How do you hold on to a helical surface where greasy side chains lie right beside charged ones? A binder has to cover the hydrocarbon, yet any charge it buries or crowds along the way can cost it dearly. That is the problem posed by our target, a DUF4168 domain-containing protein from Desulfonatronospira.

Here is the target: MQDSKNFMGSDIGESEMDKVAEAYKSIKSIKENVHKEMTALNDSDETLQKLEKAGEDMVRAVEQQGLDFETYNEAMEAVKTDDELRRSLNKRLQSSGEH

And here is our starting design, a minibinder of 91 residues: PEKDFKEIEALEKEAEALVKEMDDPNASDALMDKTMDLFLKIFQKLIKLEQKIKAMGGSMAGLRRAQDEATQKFQTFMAKKKKLKAARAAQ

The predicted pose of the binder on its target:
Amino acid sequence: MQDSKNFMGSDIGESEMDKVAEAYKSIKSIKENVHKEMTALNDSDETLQKLEKAGEDMVRAVEQQGLDFETYNEAMEAVKTDDELRRSLNKRLQSSGEH
Amino acid sequence: PEKDFKEIEALEKEAEALVKEMDDPNASDALMDKTMDLFLKIFQKLIKLEQKIKAMGGSMAGLRRAQDEATQKFQTFMAKKKKLKAARAAQ
């Protein structure tokens, strides 16, 4: 084992990538919904409340998968630079639906 | 549209600085409220920029990247806010 930073990613990495993909899909849905709500609103206080609720729901979506947010965030950062992780995420997203 | 992207980037840098201040376990509610207001402004500007780019017939690739970056930064803020509030409730 020459790179210990991602050692946990062998078999656990596939299980964690399943969870990351599910959280990502939920977050994408939340983002799309709040974008529509914010586009339709003209009251700053109501718009702020909708945004805050969406943010809370995004954090909850990660937690519901049994991930802490730091793990989710690290996975999403790694996807930017690791082609194998990015392909793994995209494969899971394509089999479940569109993004 | 380049001016709009620069304005959004400036607001995101300000928001990131405030989110870093939230590493202090005594970060105030006022700091969190200010950060939330910045993210509201960022997302409202992204919505208006999307409408402008669509009206111009321009490429959406840069906007989509900006939306994704703003969303990730916002999630980081909301996770830190939740952690701070949970720590205070346990005292």
């Amino acid at each position: 084992m020459q790179d210990s930073k991602n050692f946990m990613g062998s078999d656990i990495g596939e299980s964690e990538m399943d969870k990351v993909a599910e959280a990502y899909k939920s977050i994408k849905s939340i983002k799309e919904n709040v974008h529509k709500e914010m586009t339709a609103l003209n009251d700053s206080d109501e718009t702020l409340q909708k945004l805050e609720k969406a943010g809370e729901d995004m954090v909850r979506a990660v937690e519901q998968q049994g991930l802490d947010f730091e793990t989710y965030n690290e996975a999403m950062e790694a996807v930017k630079t690791d082609d194998e992780l990015r392909r793994s995420l995209n494969k899971r997203l394509q089999s479940s639906g569109e993004h | 549209p380049e001016k709009d992207f620069k304005e959004i980037e400036a607001l995101e840098k300000e928001a990131e600085a405030l989110v870093k201040e939230m590493d202090d376990p005594n970060a105030s509610d006022a700091l969190m409220d200010k950060t939330m207001d910045l993210f509201l402004k960022i997302f409202q500007k992204l919505i208006k920029l999307e409408q402008k780019i669509k009206a111009m017939g321009g490429s959406m690739a840069g906007l989509r990247r900006a939306q994704d970056e703003a969303t990730q930064k916002f999630q980081t803020f909301m996770a830190k806010k939740k952690k701070l509030k949970a720590a205070r409730a346990a005292q």

The binder's second helix lies against target residues H35, M38, T39, T47, L48 and L51. Its third helix reaches the target's G55, M58 and F69, with charged target residues such as K31, E52, E63 and K80 around them. We compare each mutant with the best design so far, which I'll call the reference. All the structures and binding effects are computed, so however plausible they look, they remain predictions.

We begin on the binder's third helix with T76->V and A79->L, a pair that is predicted to be beneficial. The threonine only grazes the target's F69 and N73, whereas valine, with a methyl in place of the hydroxyl, settles against the F69 ring. The leucine keeps alanine's contact with that ring and also reaches the target's V59. Better coverage of a hydrophobic patch is a reasonable explanation, though we can't divide the credit. This mutant becomes the reference.

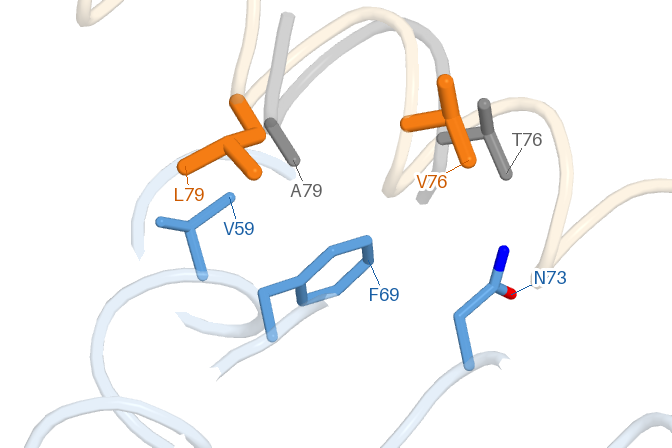
A79->L and T76->V near target V59, F69 and N73, with old side chains in gray, new ones in orange and target residues in blue. Only one of the repeated predictions is pictured each time, with dashes for its possible hydrogen bonds; some don't hold up in repeat predictions, and the text doesn't count them.

With V76->E and K82->A, predicted binding is much weaker. Glutamate hardly meets the target's F69, and a carboxylate is a poor partner for the face of an aromatic ring. Meanwhile, alanine gives up the lysine's salt bridge to the target's E63. Either loss could matter, and we keep the reference.

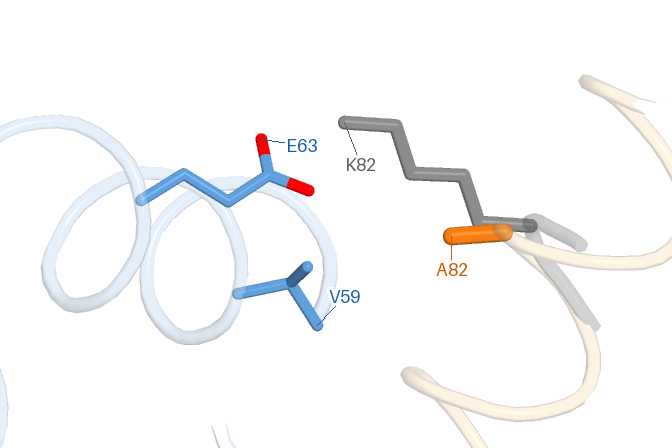
K82->A with target V59 and E63.

Over on the second helix, we try L40->F with E50->Q, and the modelled interface deteriorates sharply. Phenylalanine retains leucine's contacts with the target's T47, L48 and L51, and even adds M38. Glutamine, however, fails to keep the glutamate's hydrogen bond to the target's H35. The lost bond is the visible suspect, but the bulkier ring may share the blame.

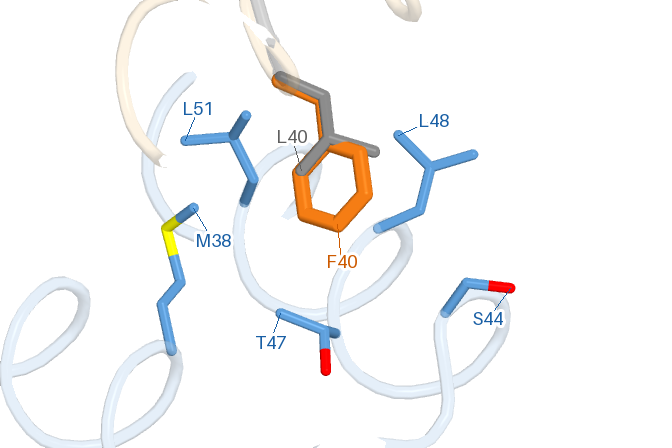
L40->F among target M38, S44, T47, L48 and L51.

The mutant carrying I47->Y and L79->A is less likely to bind, by the model, and it sits differently on the target. Isoleucine rests against the target's H35, M38 and T39, but the tyrosine turns up beside E56 and V59. Position 79, now alanine, loses its hold on the target's V59 and F69. Perhaps the ring is too large for isoleucine's place, although with the whole binder moved, that is only an inference.

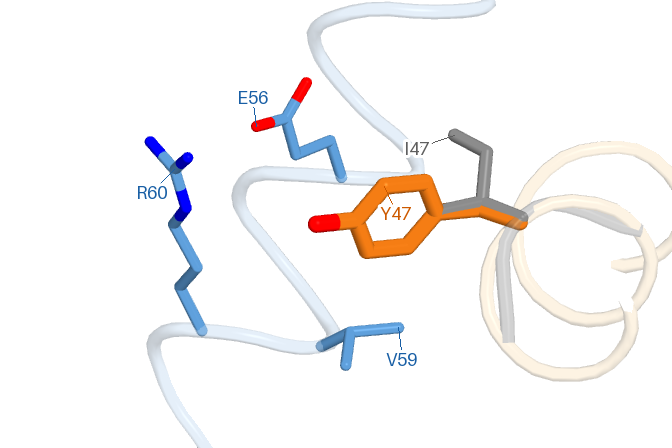
I47->Y with target E56, V59 and R60, the old binder laid onto the new pose.

Now take E50->N on its own: the modelled interaction gets much weaker. Asparagine is shorter than glutamate and uncharged, and the hydrogen bond to the target's H35 disappears. Glutamine has the length and misses that bond too, which suggests that the histidine favors a carboxylate, a stronger acceptor than either amide.

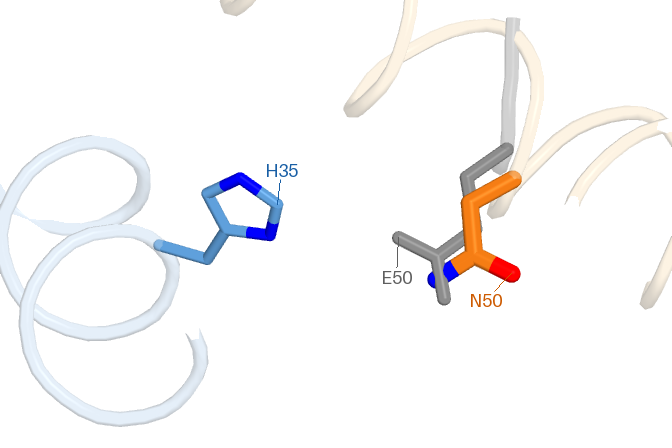
E50->N beside target H35.

M36->E is predicted to be strongly deleterious. The binder's methionine lies across the target's L48, L51 and E52. Glutamate still touches L48 and E52, but it lets go of L51 and brings its negative charge close to that of E52. We are probably paying twice, in lost hydrophobic contact and in repulsion.

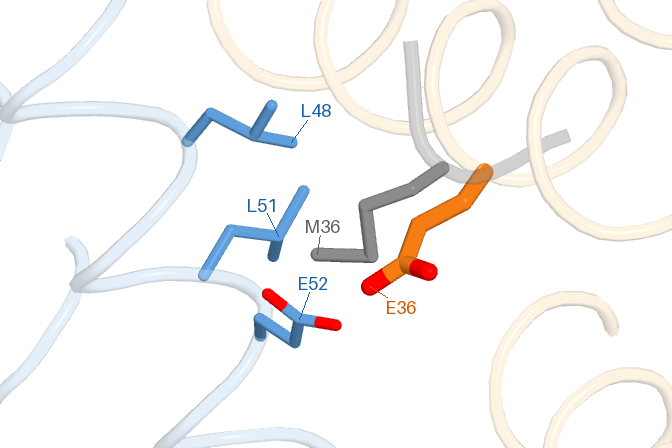
M36->E with target L48, L51 and E52.

What about K81->Y? Predicted binding is far weaker. In the reference, this lysine forms a salt bridge with the target's E52, which a neutral tyrosine cannot do. The model finds no convincing placement for the mutant, so I can't tell you what the ring touches. Losing the charge is a plausible cause, as is the added bulk.

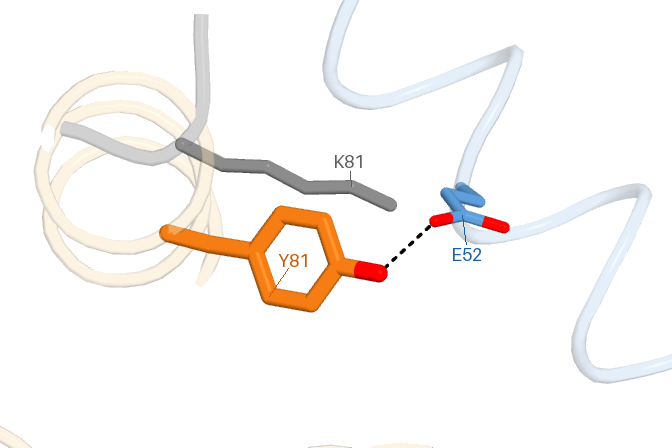
K81->Y beside target E52.

Next come E69->D and F74->V, and this mutant is far less likely to bind, by the model. The binder's E69 pairs with the target's K80, while its F74 lies over the target's L51 and G55. Glycine has no side chain, so it leaves room on a helix that a broad ring can fill. Both replacements are shorter and may fail to reach, but the binder's position is too uncertain for us to check.

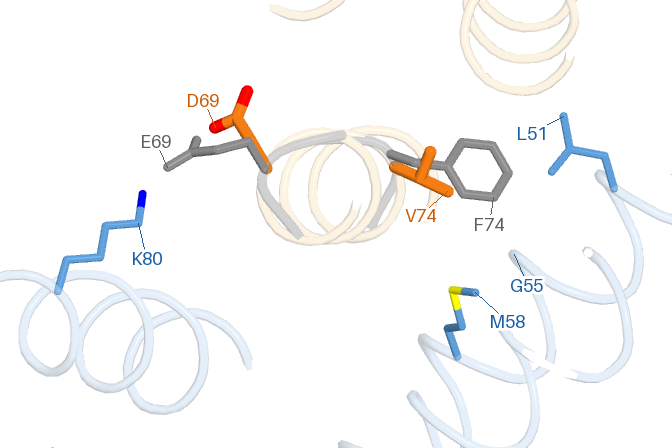
F74->V and E69->D with target L51, G55, M58 and K80, the mutant laid onto the earlier design's pose.

With L40->H alone, the modelled interface improves greatly. Histidine keeps leucine's contacts with the target's T47, L48 and L51 and extends to S44 in the loop. It also hydrogen-bonds to T47 and to the backbone of L48. This spot seems to suit a side chain that can both cover a surface and satisfy polar groups, enough to outweigh the contact lost between the binder's F43 and the target's M38. We take this as our new reference.

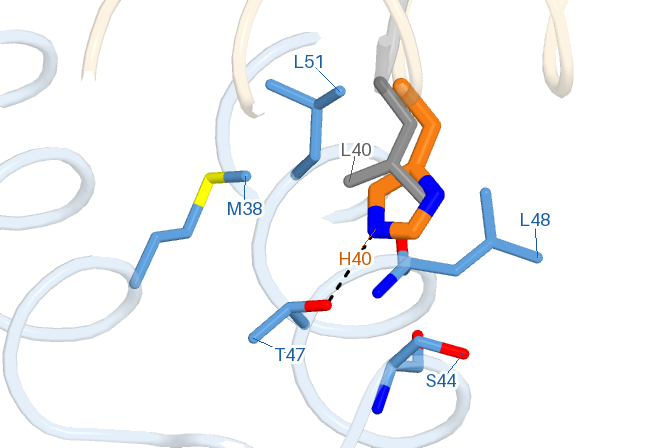
L40->H among target M38, S44, T47, L48 and L51.

Combine E50->R with K81->A, and the modelled interaction gets much weaker. Arginine reverses the charge that faces the target's H35, and alanine removes the partner of the target's E52. No reliable arrangement of the complex emerges. The result agrees with the earlier mutations at both positions, without telling us which matters more.

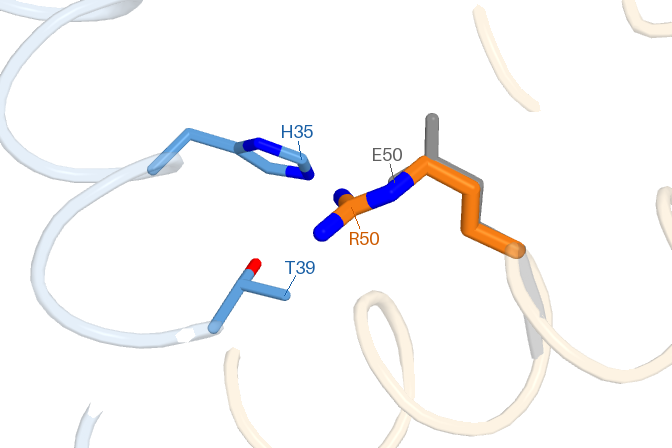
E50->R with target H35 and T39, the mutant laid onto the earlier design's pose.

D37->K is predicted to be neutral. This also reverses a charge, but aspartate and lysine alike merely brush the target's L48. With no close polar partner to gain or lose, the sign apparently matters little, and the reference stays as it is.

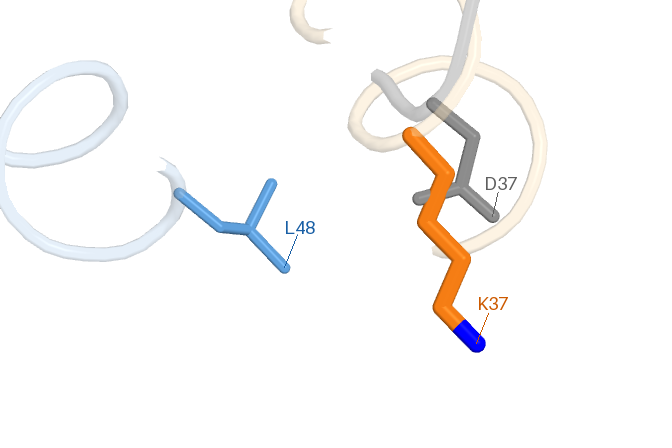
D37->K near target L48.

For H40->L together with Q72->R, predicted binding is weaker. Leucine gives up histidine's hydrogen bonds and its contact with the target's S44. At position 72, glutamine hydrogen-bonds to the target's N73, E77 and K80; arginine trades that network for a salt bridge with E77, at the price of approaching the positive K80. Undoing the histidine could account for the decline, so arginine's own effect is unclear.

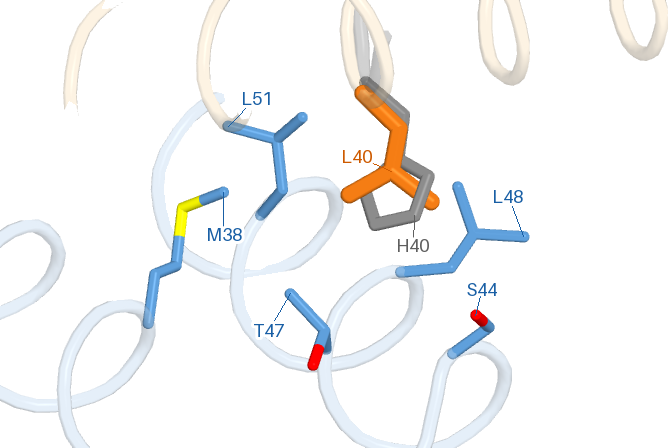
H40->L with target M38, S44, T47, L48 and L51.

We turn to E12->T and L79->A, and the modelled interface improves. Position 12 is on the binder's first helix, where neither residue makes a lasting contact with the target. Alanine at 79 still touches the target's F69 but loses V59. The contacts don't explain this gain, though we do learn that leucine is dispensable here. Both mutations go forward into the reference.

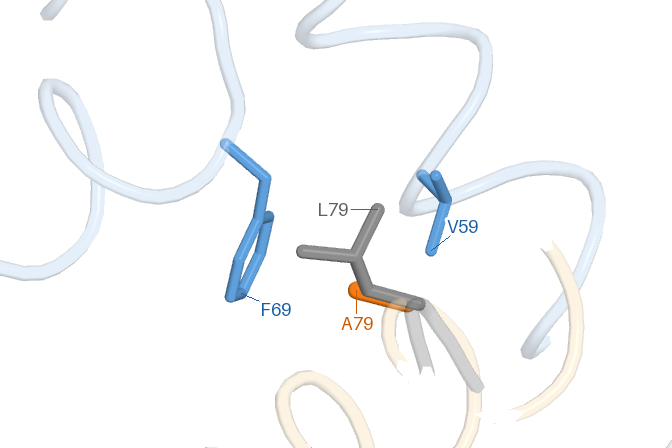
L79->A near target V59 and F69.

Putting in Q44->M and K48->Y is predicted to be strongly deleterious, and the binder shifts to another pose. Its Q44 originally just skims the target's M38, S44 and T47, and its K48 has no stable partner. Now the methionine meets the target's K31 and V34, and the tyrosine meets F69. Adding hydrophobic groups at the margin may encourage a competing, poorer fit.

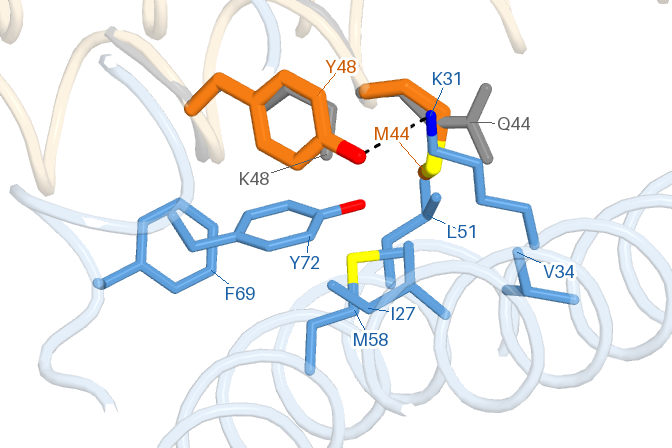
Q44->M and K48->Y with target I27, K31, V34, L51, M58, F69 and Y72, the old binder laid onto the new pose.

D33->E paired with H40->L leaves the design less likely to bind, by the model. Neither acid at position 33 engages the target steadily. Leucine again preserves the contacts with the target's T47, L48 and L51 while dropping the hydrogen bonds, which supports the idea that those bonds are what histidine contributes.

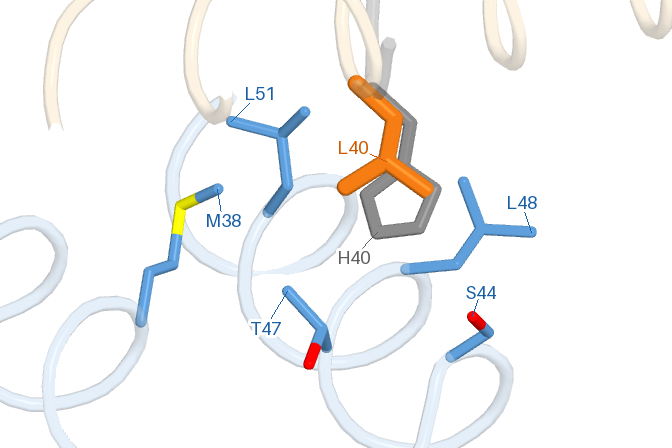
H40->L shown against target M38, S44, T47, L48 and L51.

With Q75->M, the modelled interaction is essentially unchanged. Both side chains nestle against the target's I27, M58 and F69, and the binder's A79 picks up a contact with the target's V59. You might expect methionine to do better in such greasy company, but similar length and flexibility seem to be enough. We keep the glutamine.

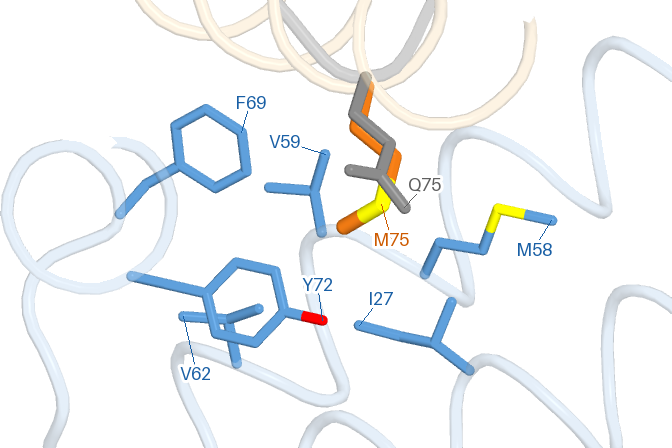
Q75->M among target I27, M58, V59, V62, F69 and Y72.

Q72->E with K82->G is predicted to be neutral. Glutamate replaces glutamine's hydrogen bonds with a salt bridge to the target's K80, while coming close to the negative E77. Glycine abandons the salt bridge to the target's E63. The effects may offset one another, but that bridge looks expendable, which points toward V76->E as the likelier culprit in the earlier pairing with K82->A. The reference stands.

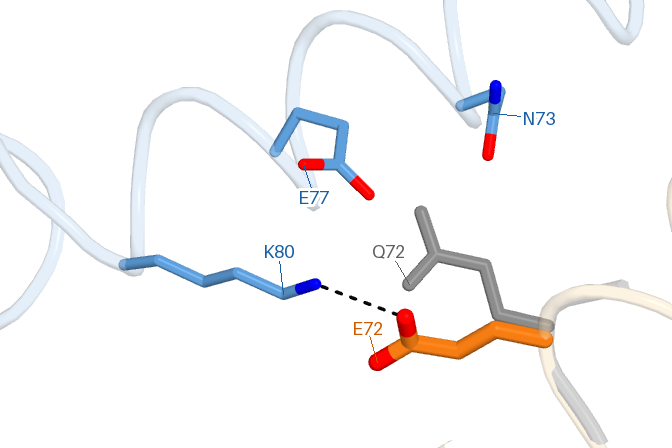
Q72->E with target N73, E77 and K80.

Our best design, then, carries E12->T, L40->H and T76->V, with position 79 back at alanine. Its predicted binding is much stronger than that of the starting design, and the model is confident about its interface.

Here is its sequence: PEKDFKEIEALTKEAEALVKEMDDPNASDALMDKTMDLFHKIFQKLIKLEQKIKAMGGSMAGLRRAQDEATQKFQVFMAKKKKLKAARAAQ

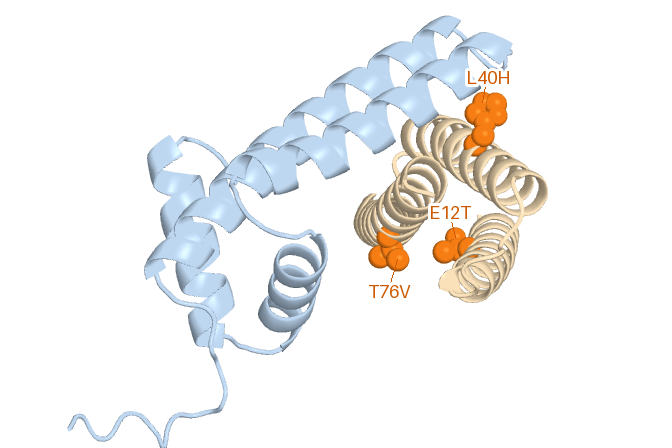
The whole final complex, with the target in pale blue, the binder in pale orange and side chains that differ from the start as orange spheres.

So what does this target want? On the binder's second helix, the predictions favor histidine at 40, hydrogen-bonding to the target's T47 and L48 backbone, glutamate at 50 for the target's H35, and an uncharged, hydrophobic side chain at 36 over the target's L48 and L51. On the third helix, they favor lysine at 81, opposite the target's E52. Each of these rests on a single mutation.

With less certainty, because the mutations came in pairs, they favor isoleucine at 47, a broad ring at 74 over the target's G55, and valine at 76 against the target's F69. Alanine suffices at 79, and either glutamine or methionine serves at 75. The binder's F43, D68, T71 and M78 also sit in the interface but go untested, while positions 37, 72 and 82 appear more forgiving.

The predictions argue against an acid beside the target's E52 or F69, against shortening or neutralizing the partner of its H35, and against added hydrophobic bulk at binder positions 44, 47 and 48, where it comes with a change of pose. What they favor is close hydrophobic cover, with well-matched polar groups at its edges.